Engineer: The target is a zinc finger CGNR domain-containing protein.

Target sequence: MIDEEELLLGVLNTAPLNGGHPEEHLTGERGADLARTLGGTGSPEELEQLRRVRDALQSLIRGRTETLGALQQVMDEVHMVGTVTPGGLSWSLAAPDDVRLAAQVIQAWSAVSQRLPGRLRACANEECNLYLIDHTRPGTAKWCSMATCGNRMKARAHAARRRSRSR

Starting minibinder: MKEKAYEFVLKNFSKEAAEILKKRAEEAGLDVDDVKAKSRNGLLFLYTPKGLMVIPYDENDEELLKQALSLFFQ

Predicted starting complex, target first:
């Protein structure tokens, strides 16, 4: 079973910007393999749902709420099923096979946001499009900052970065 | 199956990528031996004392990996 943070970041980080150009990693057979590694079916329908959820969550993390409807549409196909055992009551998510992983990503986002409020963030450089969860005790550490990301990318574009990496 | 991240990146990617990881981890105040790694078909997971980093990569082009390693430890 994959950890909630691994699942969430594993999906959130599948549309990176490479030199300012978006790359789609949730596509084709490689996307199918990636989805299966995260616990999904790898079907084209699942990949489409994962892309929709990823894009909607990225917008939400950046402070835009107009994409809540896309998340709601996924959860409209989902039910919680209670199971009674001698040890108590447990709840599980029931969803169509091609929707289940996308719904699990939404659950992971909710759980992480509740457990670690304010710690799920986009990289400060908008041309980066990667996401992180800050586990530092102060909650103020940055793994990527706007100034650092911007300066690094400019240095690579204008200079032979391969020749000057040590700086 | 978590391994020390430097050795994992050196073995599975390149010395250049491993050196970027080492340099940035040290600049972030981390002991590189405390960073562990595994990969799952196009995603590199780095387990650090500061949290989890998940880096997408293309096995045929390391530029995205090297860019991400350079960014996430800053």
């Amino acid at each position: 079973m994959i950890d909630e943070e691994e699942l969430l970041l594993g999906v959130l980080n599948t549309a990176p910007l490479n030199g300012g150009h978006p790359e789609e990693h949730l596509t084709g057979e490689r996307g199918a393999d990636l989805a299966r590694t995260l616990g999904g079916t790898g079907s084209p329908e699942e990949l489409e749902q994962l892309r929709r959820v990823r894009d909607a969550l990225q917008s939400l993390i950046r402070g835009r709420t107009e994409t809540l409807g896309a998340l709601q549409q996924v959860m409209d196909e989902v039910h919680m099923v209670g199971t009674v055992t001698p040890g108590g009551l447990s709840w599980s998510l029931a969803a169509p096979d091609d929707v289940r992983l996308a719904a699990q990503v939404i659950q992971a986002w909710s759980a992480v946001s509740q457990r670690l409020p304010g710690r799920l963030r986009a990289c400060a450089n908008e041309e980066c499009n990667l996401y992180l969860i800050d586990h530092t005790r102060p909650g103020t550490a940055k793994w990527c900052s706007m100034a650092t990301c911007g300066n690094r990318m400019k240095a690579r574009a204008h200079a032979a970065r391969r020749r000057s990496r040590s700086r | 199956m978590k391994e020390k991240a430097y050795e994992f990146v050196l073995k599975n990617f390149s010395k250049e990528a491993a050196e970027i990881l080492k340099k940035r981890a040290e600049e972030a105040g981390l002991d590189v031996d405390d960073v562990k790694a595994k990969s799952r078909n196009g995603l590199l997971f780095l387990y650090t004392p500061k949290g989890l980093m998940v880096i997408p990569y293309d096995e045929n082009d390391e530029e995205l990996l090297k860019q991400a390693l350079s960014l996430f430890f800053q």

All structures and binding effects here are computed, not measured.

How does K23F/R40A/S70D compare with the starting baseline?

Analyst: It is predicted to be tolerated, without gain, so the baseline stays. In the binder's first strand, Ala40 still touches target Thr37 but loses arginine's hydrogen bond there and its salt bridge to target Glu6. The binder shifts, and its Gln67 loses a hydrogen bond to target Leu17, so these bonds seem dispensable. Binder positions 23 and 70 make no lasting contact.

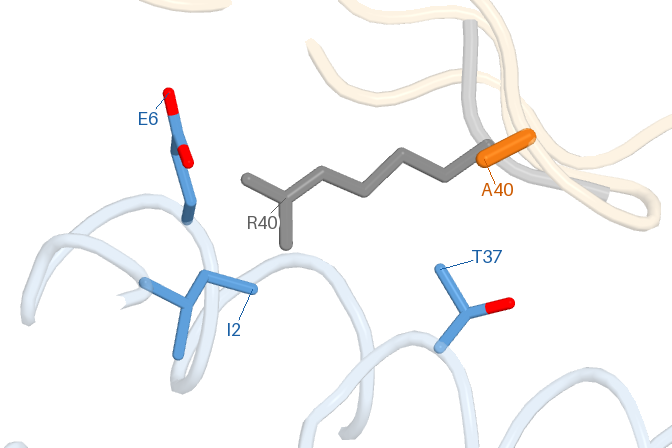
R40A beside target Ile2, Glu6 and Thr37, with the old side chain gray, the new orange and target residues blue. Only one of the repeated predictions is pictured each time, with dashes for its possible hydrogen bonds; the text counts only contacts that most of the models share.

Engineer: What about L64F/F72L?

Analyst: Predicted affinity decreases sharply. In the binder's third helix, Phe64 keeps target Pro16 but loses Asn18. Binder Phe72 rests against target Leu130 and Trp143, whereas leucine only grazes the tryptophan, perhaps being too small for this hydrophobic patch.

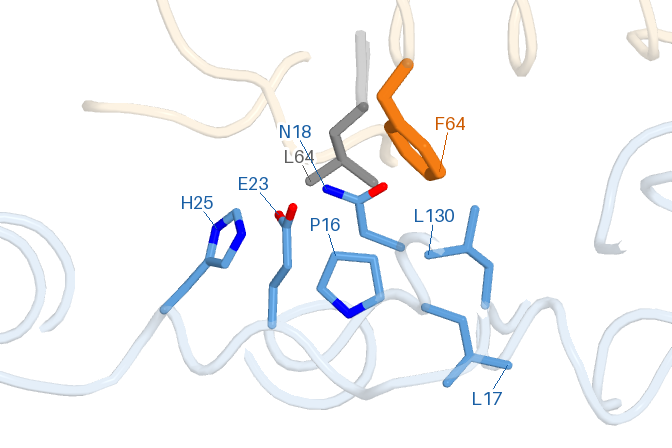
L64F near target Pro16, Leu17 and Asn18.

Engineer: And I20M/Q67L/L71K?

Analyst: It ranks far lower. Binder Leu67 cannot form glutamine's hydrogen bond to the target Leu17 backbone. Binder Leu71 contacts target Cys128 and Cys144, while lysine keeps only Cys128, and its charge may suit that surface poorly. The binder shifts, with position 20 still outside the interface.

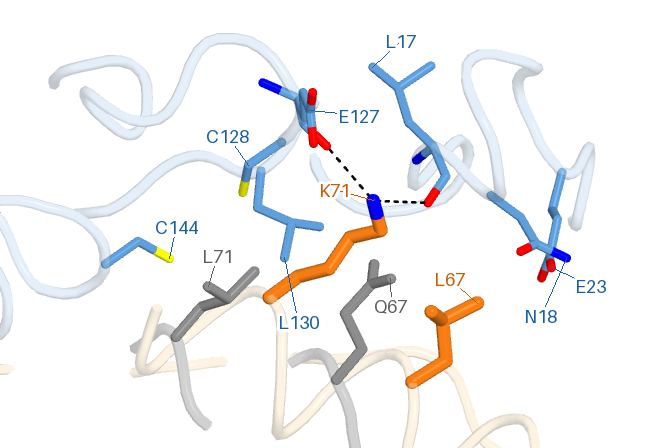
L71K and Q67L near target Leu17, Cys128 and Cys144.

Engineer: What does E19D/R24Y do?

Analyst: It is predicted to weaken binding greatly. Neither position, both in the binder's second helix, steadily touches the target before or after. The binder moves and its sheet contacts rearrange, but no clear cause emerges.

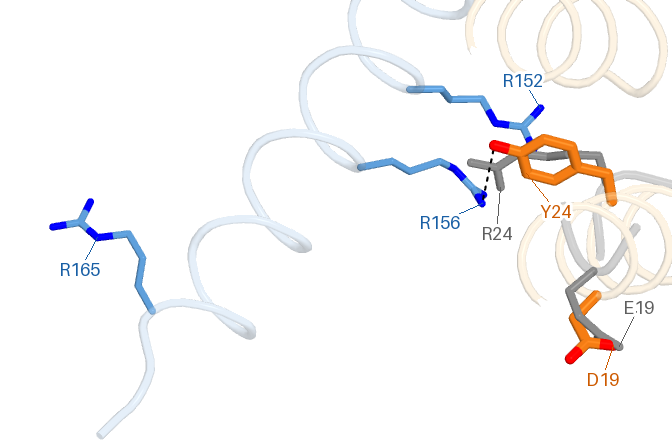
R24Y and E19D with target Arg152, Arg156 and Arg165.

Engineer: How does L52F/F72L fare?

Analyst: This variant ranks far lower. In the binder's third strand, Phe52 retains target Glu5, Glu6 and Leu9 and adds packing and a backbone hydrogen bond with Ile133. Binder Leu72 again only brushes target Trp143, making it the likelier culprit.

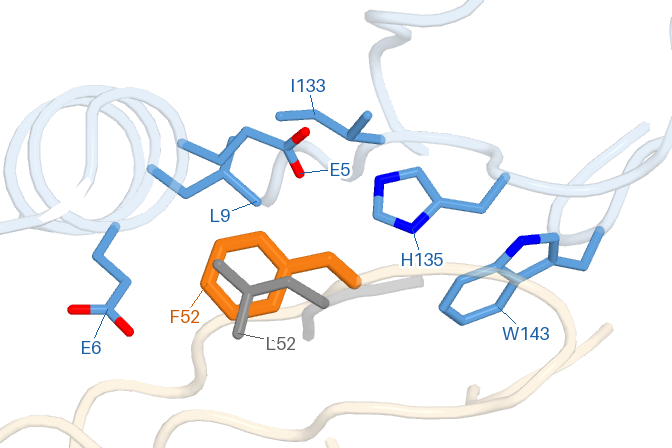
L52F among target Glu5, Glu6, Leu9 and Ile133.

Engineer: And I20L/N41Y/F73Y?

Analyst: It is predicted to be very damaging. Binder loop residue Asn41 touches target Asp33 and hydrogen-bonds to Thr37; tyrosine instead lies against target Ile2, Thr37 and Leu38. Its bulk may drive the accompanying shift, which separates binder Pro56 from target Asn13 and Leu130. Binder Leu20 and Tyr73 make no lasting contact.

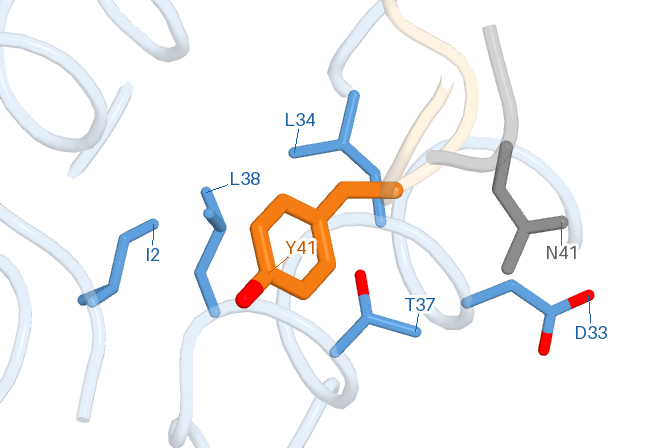
N41Y near target Ile2, Asp33, Thr37 and Leu38.

Engineer: What happens with E59K/A68V/F73D?

Analyst: Predicted affinity decreases steeply, and the binder cannot be placed reliably. In the baseline, binder Glu59 is off the interface, while Ala68 and Phe73 skim target Leu130 and Trp143, respectively. Such light contacts do not explain the loss.

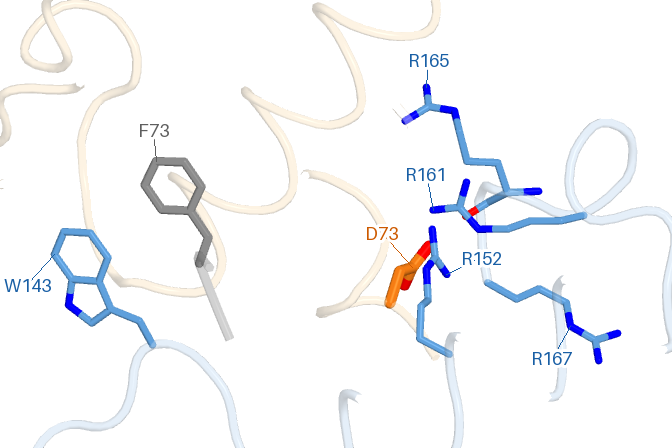
F73D overlaid on the baseline pose, with target Trp143 and Arg152.

Engineer: What about L43S/E59Q/Q67E?

Analyst: It ranks far lower, with no trustworthy placement. Leu43, in the binder's second strand, normally covers target Gly10 and Leu34. Small, polar serine would plausibly forfeit that packing, though a new charge at binder position 67 could also matter.

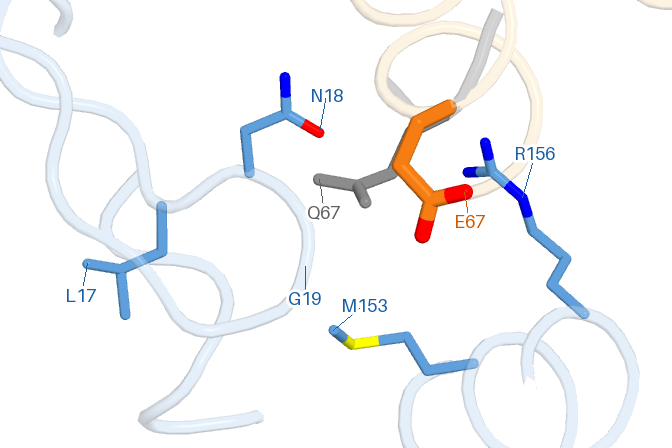
Q67E overlaid on the baseline pose, near target Leu17 and Asn18.

Engineer: And K23E/F72I?

Analyst: The pair is predicted to weaken binding considerably. Binder position 23 remains uninvolved, while Ile72 loses phenylalanine's contacts with target Leu130 and Trp143. As with leucine, an aliphatic side chain seems a poor substitute for the ring.

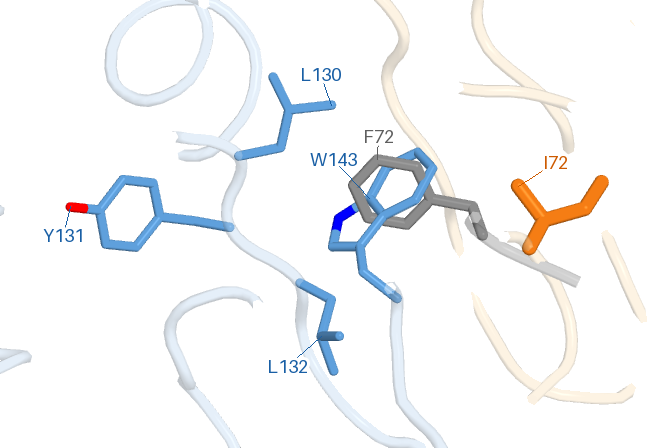
F72I beside target Leu130 and Trp143.

Engineer: How about K23R/M53L/S70D?

Analyst: It ranks far below the baseline. In the binder's third strand, Met53 leans on target Trp143; branched leucine only skims target Leu9, Asn13, Tyr131 and Leu132 as the binder shifts. The other positions lack steady contacts and were changed harmlessly before, so M53L is the main suspect.

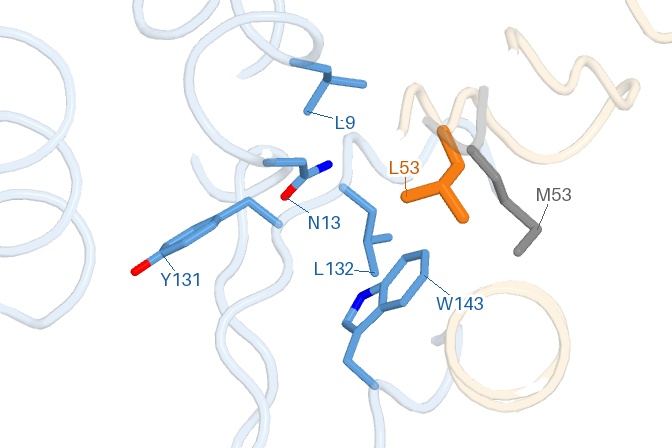
M53L among target Leu9, Asn13, Leu132 and Trp143.

Engineer: What does L52Y/E59S/F73R do?

Analyst: It is predicted to be severely damaging, leaving the binding geometry uncertain. Tyrosine might disturb binder Leu52's site against target Glu5, Glu6 and Leu9. However, every variant replacing binder Phe73 has also fared badly, so the cause is unresolved.

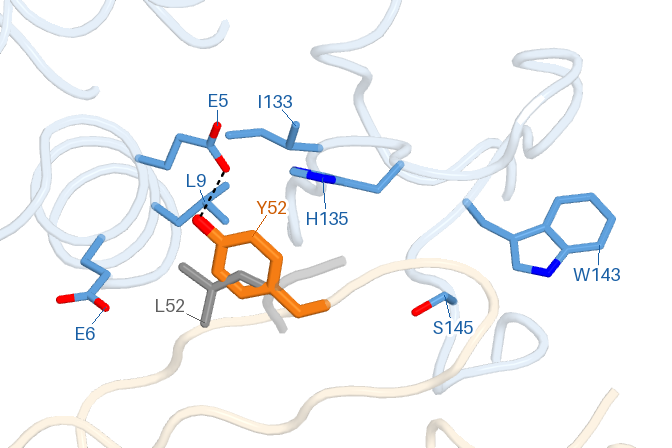
L52Y with target Glu5, Glu6 and Leu9.

Engineer: And K38P/R40Q?

Analyst: Predicted affinity decreases markedly. Binder Gln40 loses the salt bridge to target Glu6, but so did the tolerated alanine. That points toward binder Pro38: lysine there only grazes target Glu6, yet proline lacks a backbone amide hydrogen and may distort the first strand.

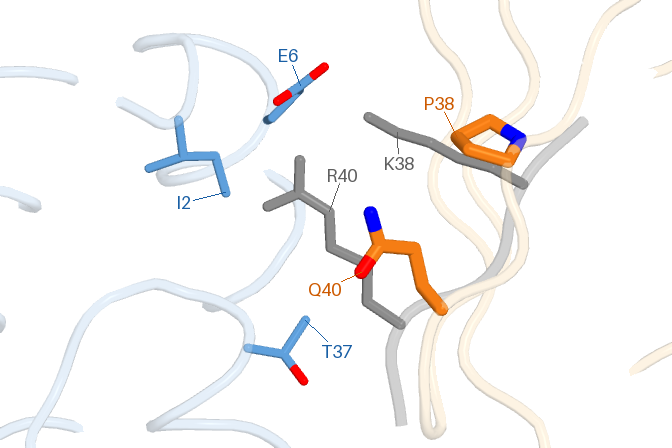
R40Q and K38P near target Ile2, Glu6 and Thr37.

Engineer: What about N41P/K50Y?

Analyst: It is predicted to strengthen binding and becomes the baseline. Binder Pro41 gives up a hydrogen bond but nestles against target Asp33, Leu34 and Thr37. In another binder loop, Tyr50 keeps lysine's contacts with target His135, Thr136 and Trp143, adding packing against Lys142 and a backbone hydrogen bond to Trp143. Better packing at either loop could be responsible.

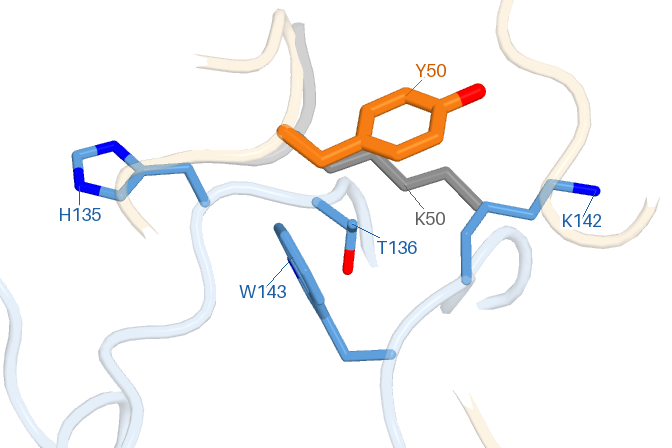
K50Y beside target His135, Thr136, Lys142 and Trp143.

Engineer: How does T48S/G51R/L71F fare?

Analyst: It ranks higher and is carried forward as the baseline. Where glycine offered little in the binder's third strand, Arg51 contacts target Leu132 and forms a salt bridge with Asp134, despite target Arg121 nearby. Binder Leu71 had come to rest on target Asn125; phenylalanine instead spans target Ala122, Cys123, Leu130, Tyr131 and Leu132, a largely hydrophobic surface suited to a ring. Either gain may matter. The binder shifts, and its Ser48 remains off the interface.

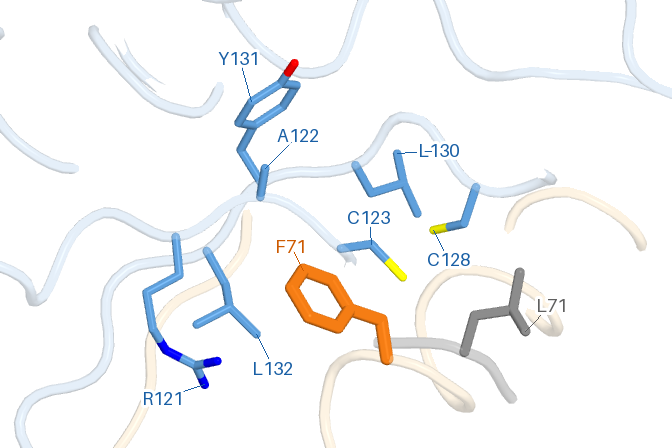
L71F near target Ala122, Leu130 and Leu132, with the old binder overlaid on the new pose.

Engineer: And Y50N/R51G/F71L?

Analyst: Predicted affinity decreases greatly. Binder Asn50 loses the backbone hydrogen bonds to target His135 and Thr136, and Gly51 cannot pair with target Asp134. Binder Leu71 reaches only target Leu130 and Trp143 in a shifted pose. This suggests the replaced residues matter as a group, without separating them.

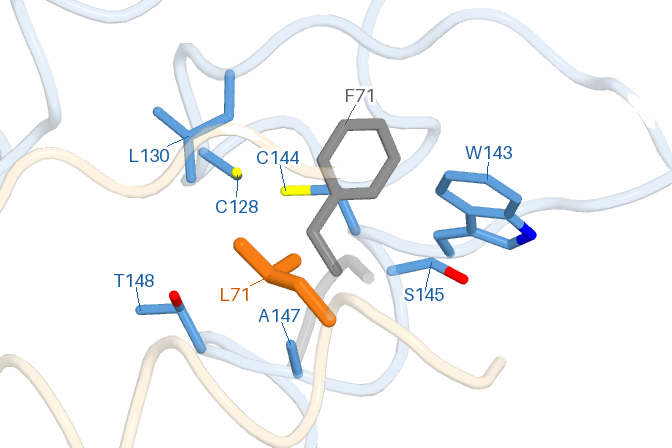
F71L near target Leu130 and Trp143.

Engineer: What happens with F45Y/I55F/P56V?

Analyst: It ranks about level, so the baseline stands. Across the binder's sheet, Tyr45 keeps target Glu6 but loses Ile2, Phe55 loosens from target Asn13, and Val56 keeps target Thr14 and His25 but loses Asn13 and Leu34. This region appears to have some slack.

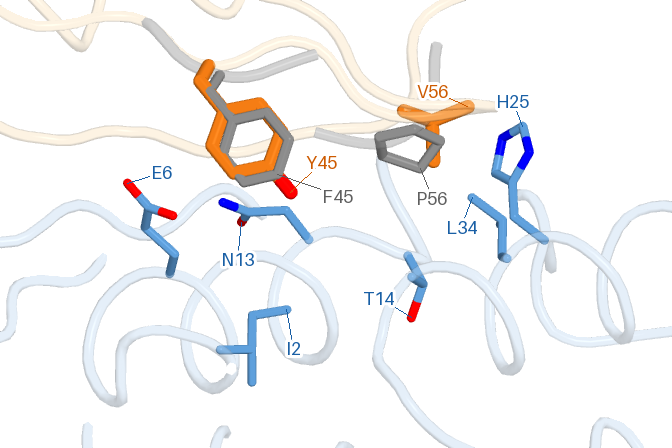
P56V and F45Y with target Ile2, Glu6, Thr14 and His25.

Engineer: How about D31N/D34N/I55T?

Analyst: It is predicted to be highly damaging, with no dependable pose. The binder's loop aspartates lack steady target contacts, and loosening binder position 55 from target Asn13 was tolerated with phenylalanine. Threonine's polarity or the lost negative charge might be responsible.

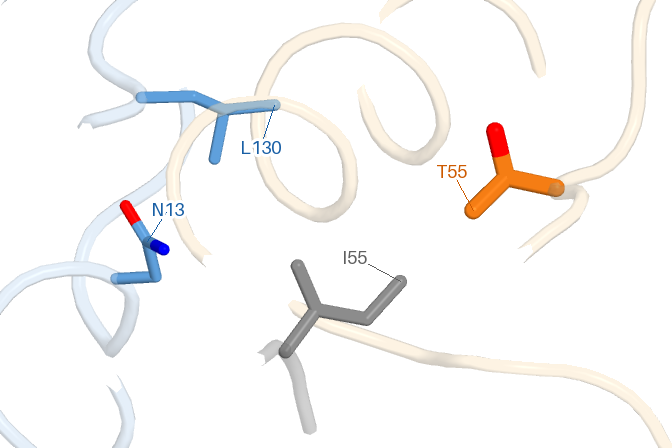
I55T overlaid on the baseline pose, near target Asn13 and Leu130.

Engineer: And D34N/L52H?

Analyst: Predicted affinity is essentially unchanged, and neither replacement is kept. Binder His52 trades leucine's packing for hydrogen bonds to target Glu5 and His135, which may compensate, and preserves the backbone bond to target Ile133. Binder Asn34 stays off the interface and seems unlikely to explain the previous loss alone.

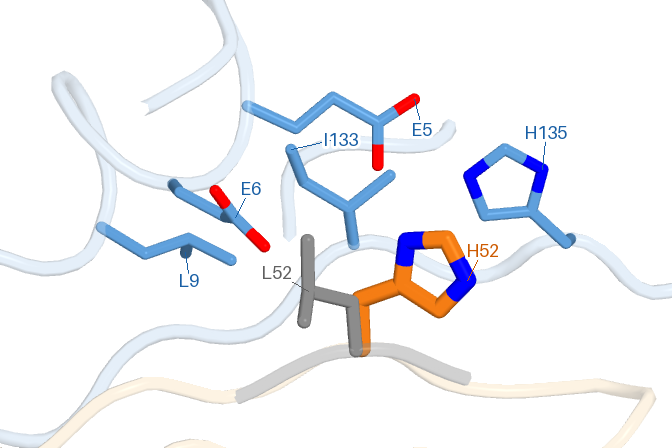
L52H beside target Glu5, Ile133 and His135.

Engineer: Which design ranks highest overall?

Analyst: The one carrying N41P/T48S/K50Y/G51R/L71F, whose interface is confidently predicted: MKEKAYEFVLKNFSKEAAEILKKRAEEAGLDVDDVKAKSRPGLLFLYSPYRLMVIPYDENDEELLKQALSFFFQ

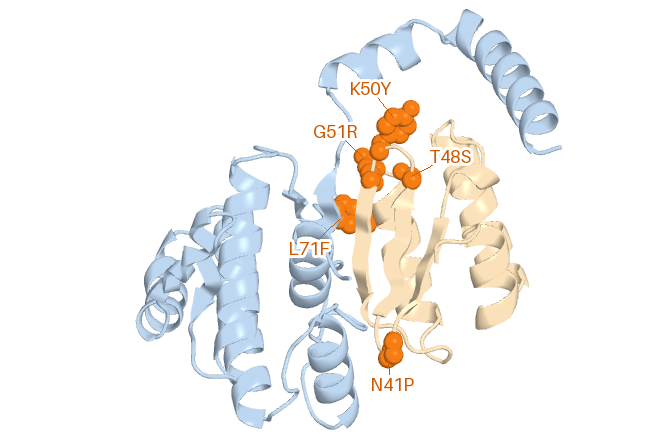
The final complex, with the target pale blue, the binder pale orange and replaced side chains as orange spheres.

Engineer: What does this target want from a binder?

Analyst: The predictions favor a hydrophobic sheet face, with binder Leu43 against target Leu34 and Leu38, and binder Val54 against target Leu9 and Gly10. Backbone hydrogen bonds join binder positions 50 and 52 to target His135 and Ile133, and position 52 accepts leucine or histidine.

They also favor, as groups, binder Pro41 with Tyr50 in the loops, and positive Arg51 facing target Asp134 with aromatic Phe71 on the patch around target Leu130.

They disfavor variants with aliphatic residues at binder position 72, proline at 38, leucine at 53, small polar residues at 43 or 55, or a replaced Phe73. Each warning is an inference from combined replacements, and even positions outside the interface are not automatically safe to change.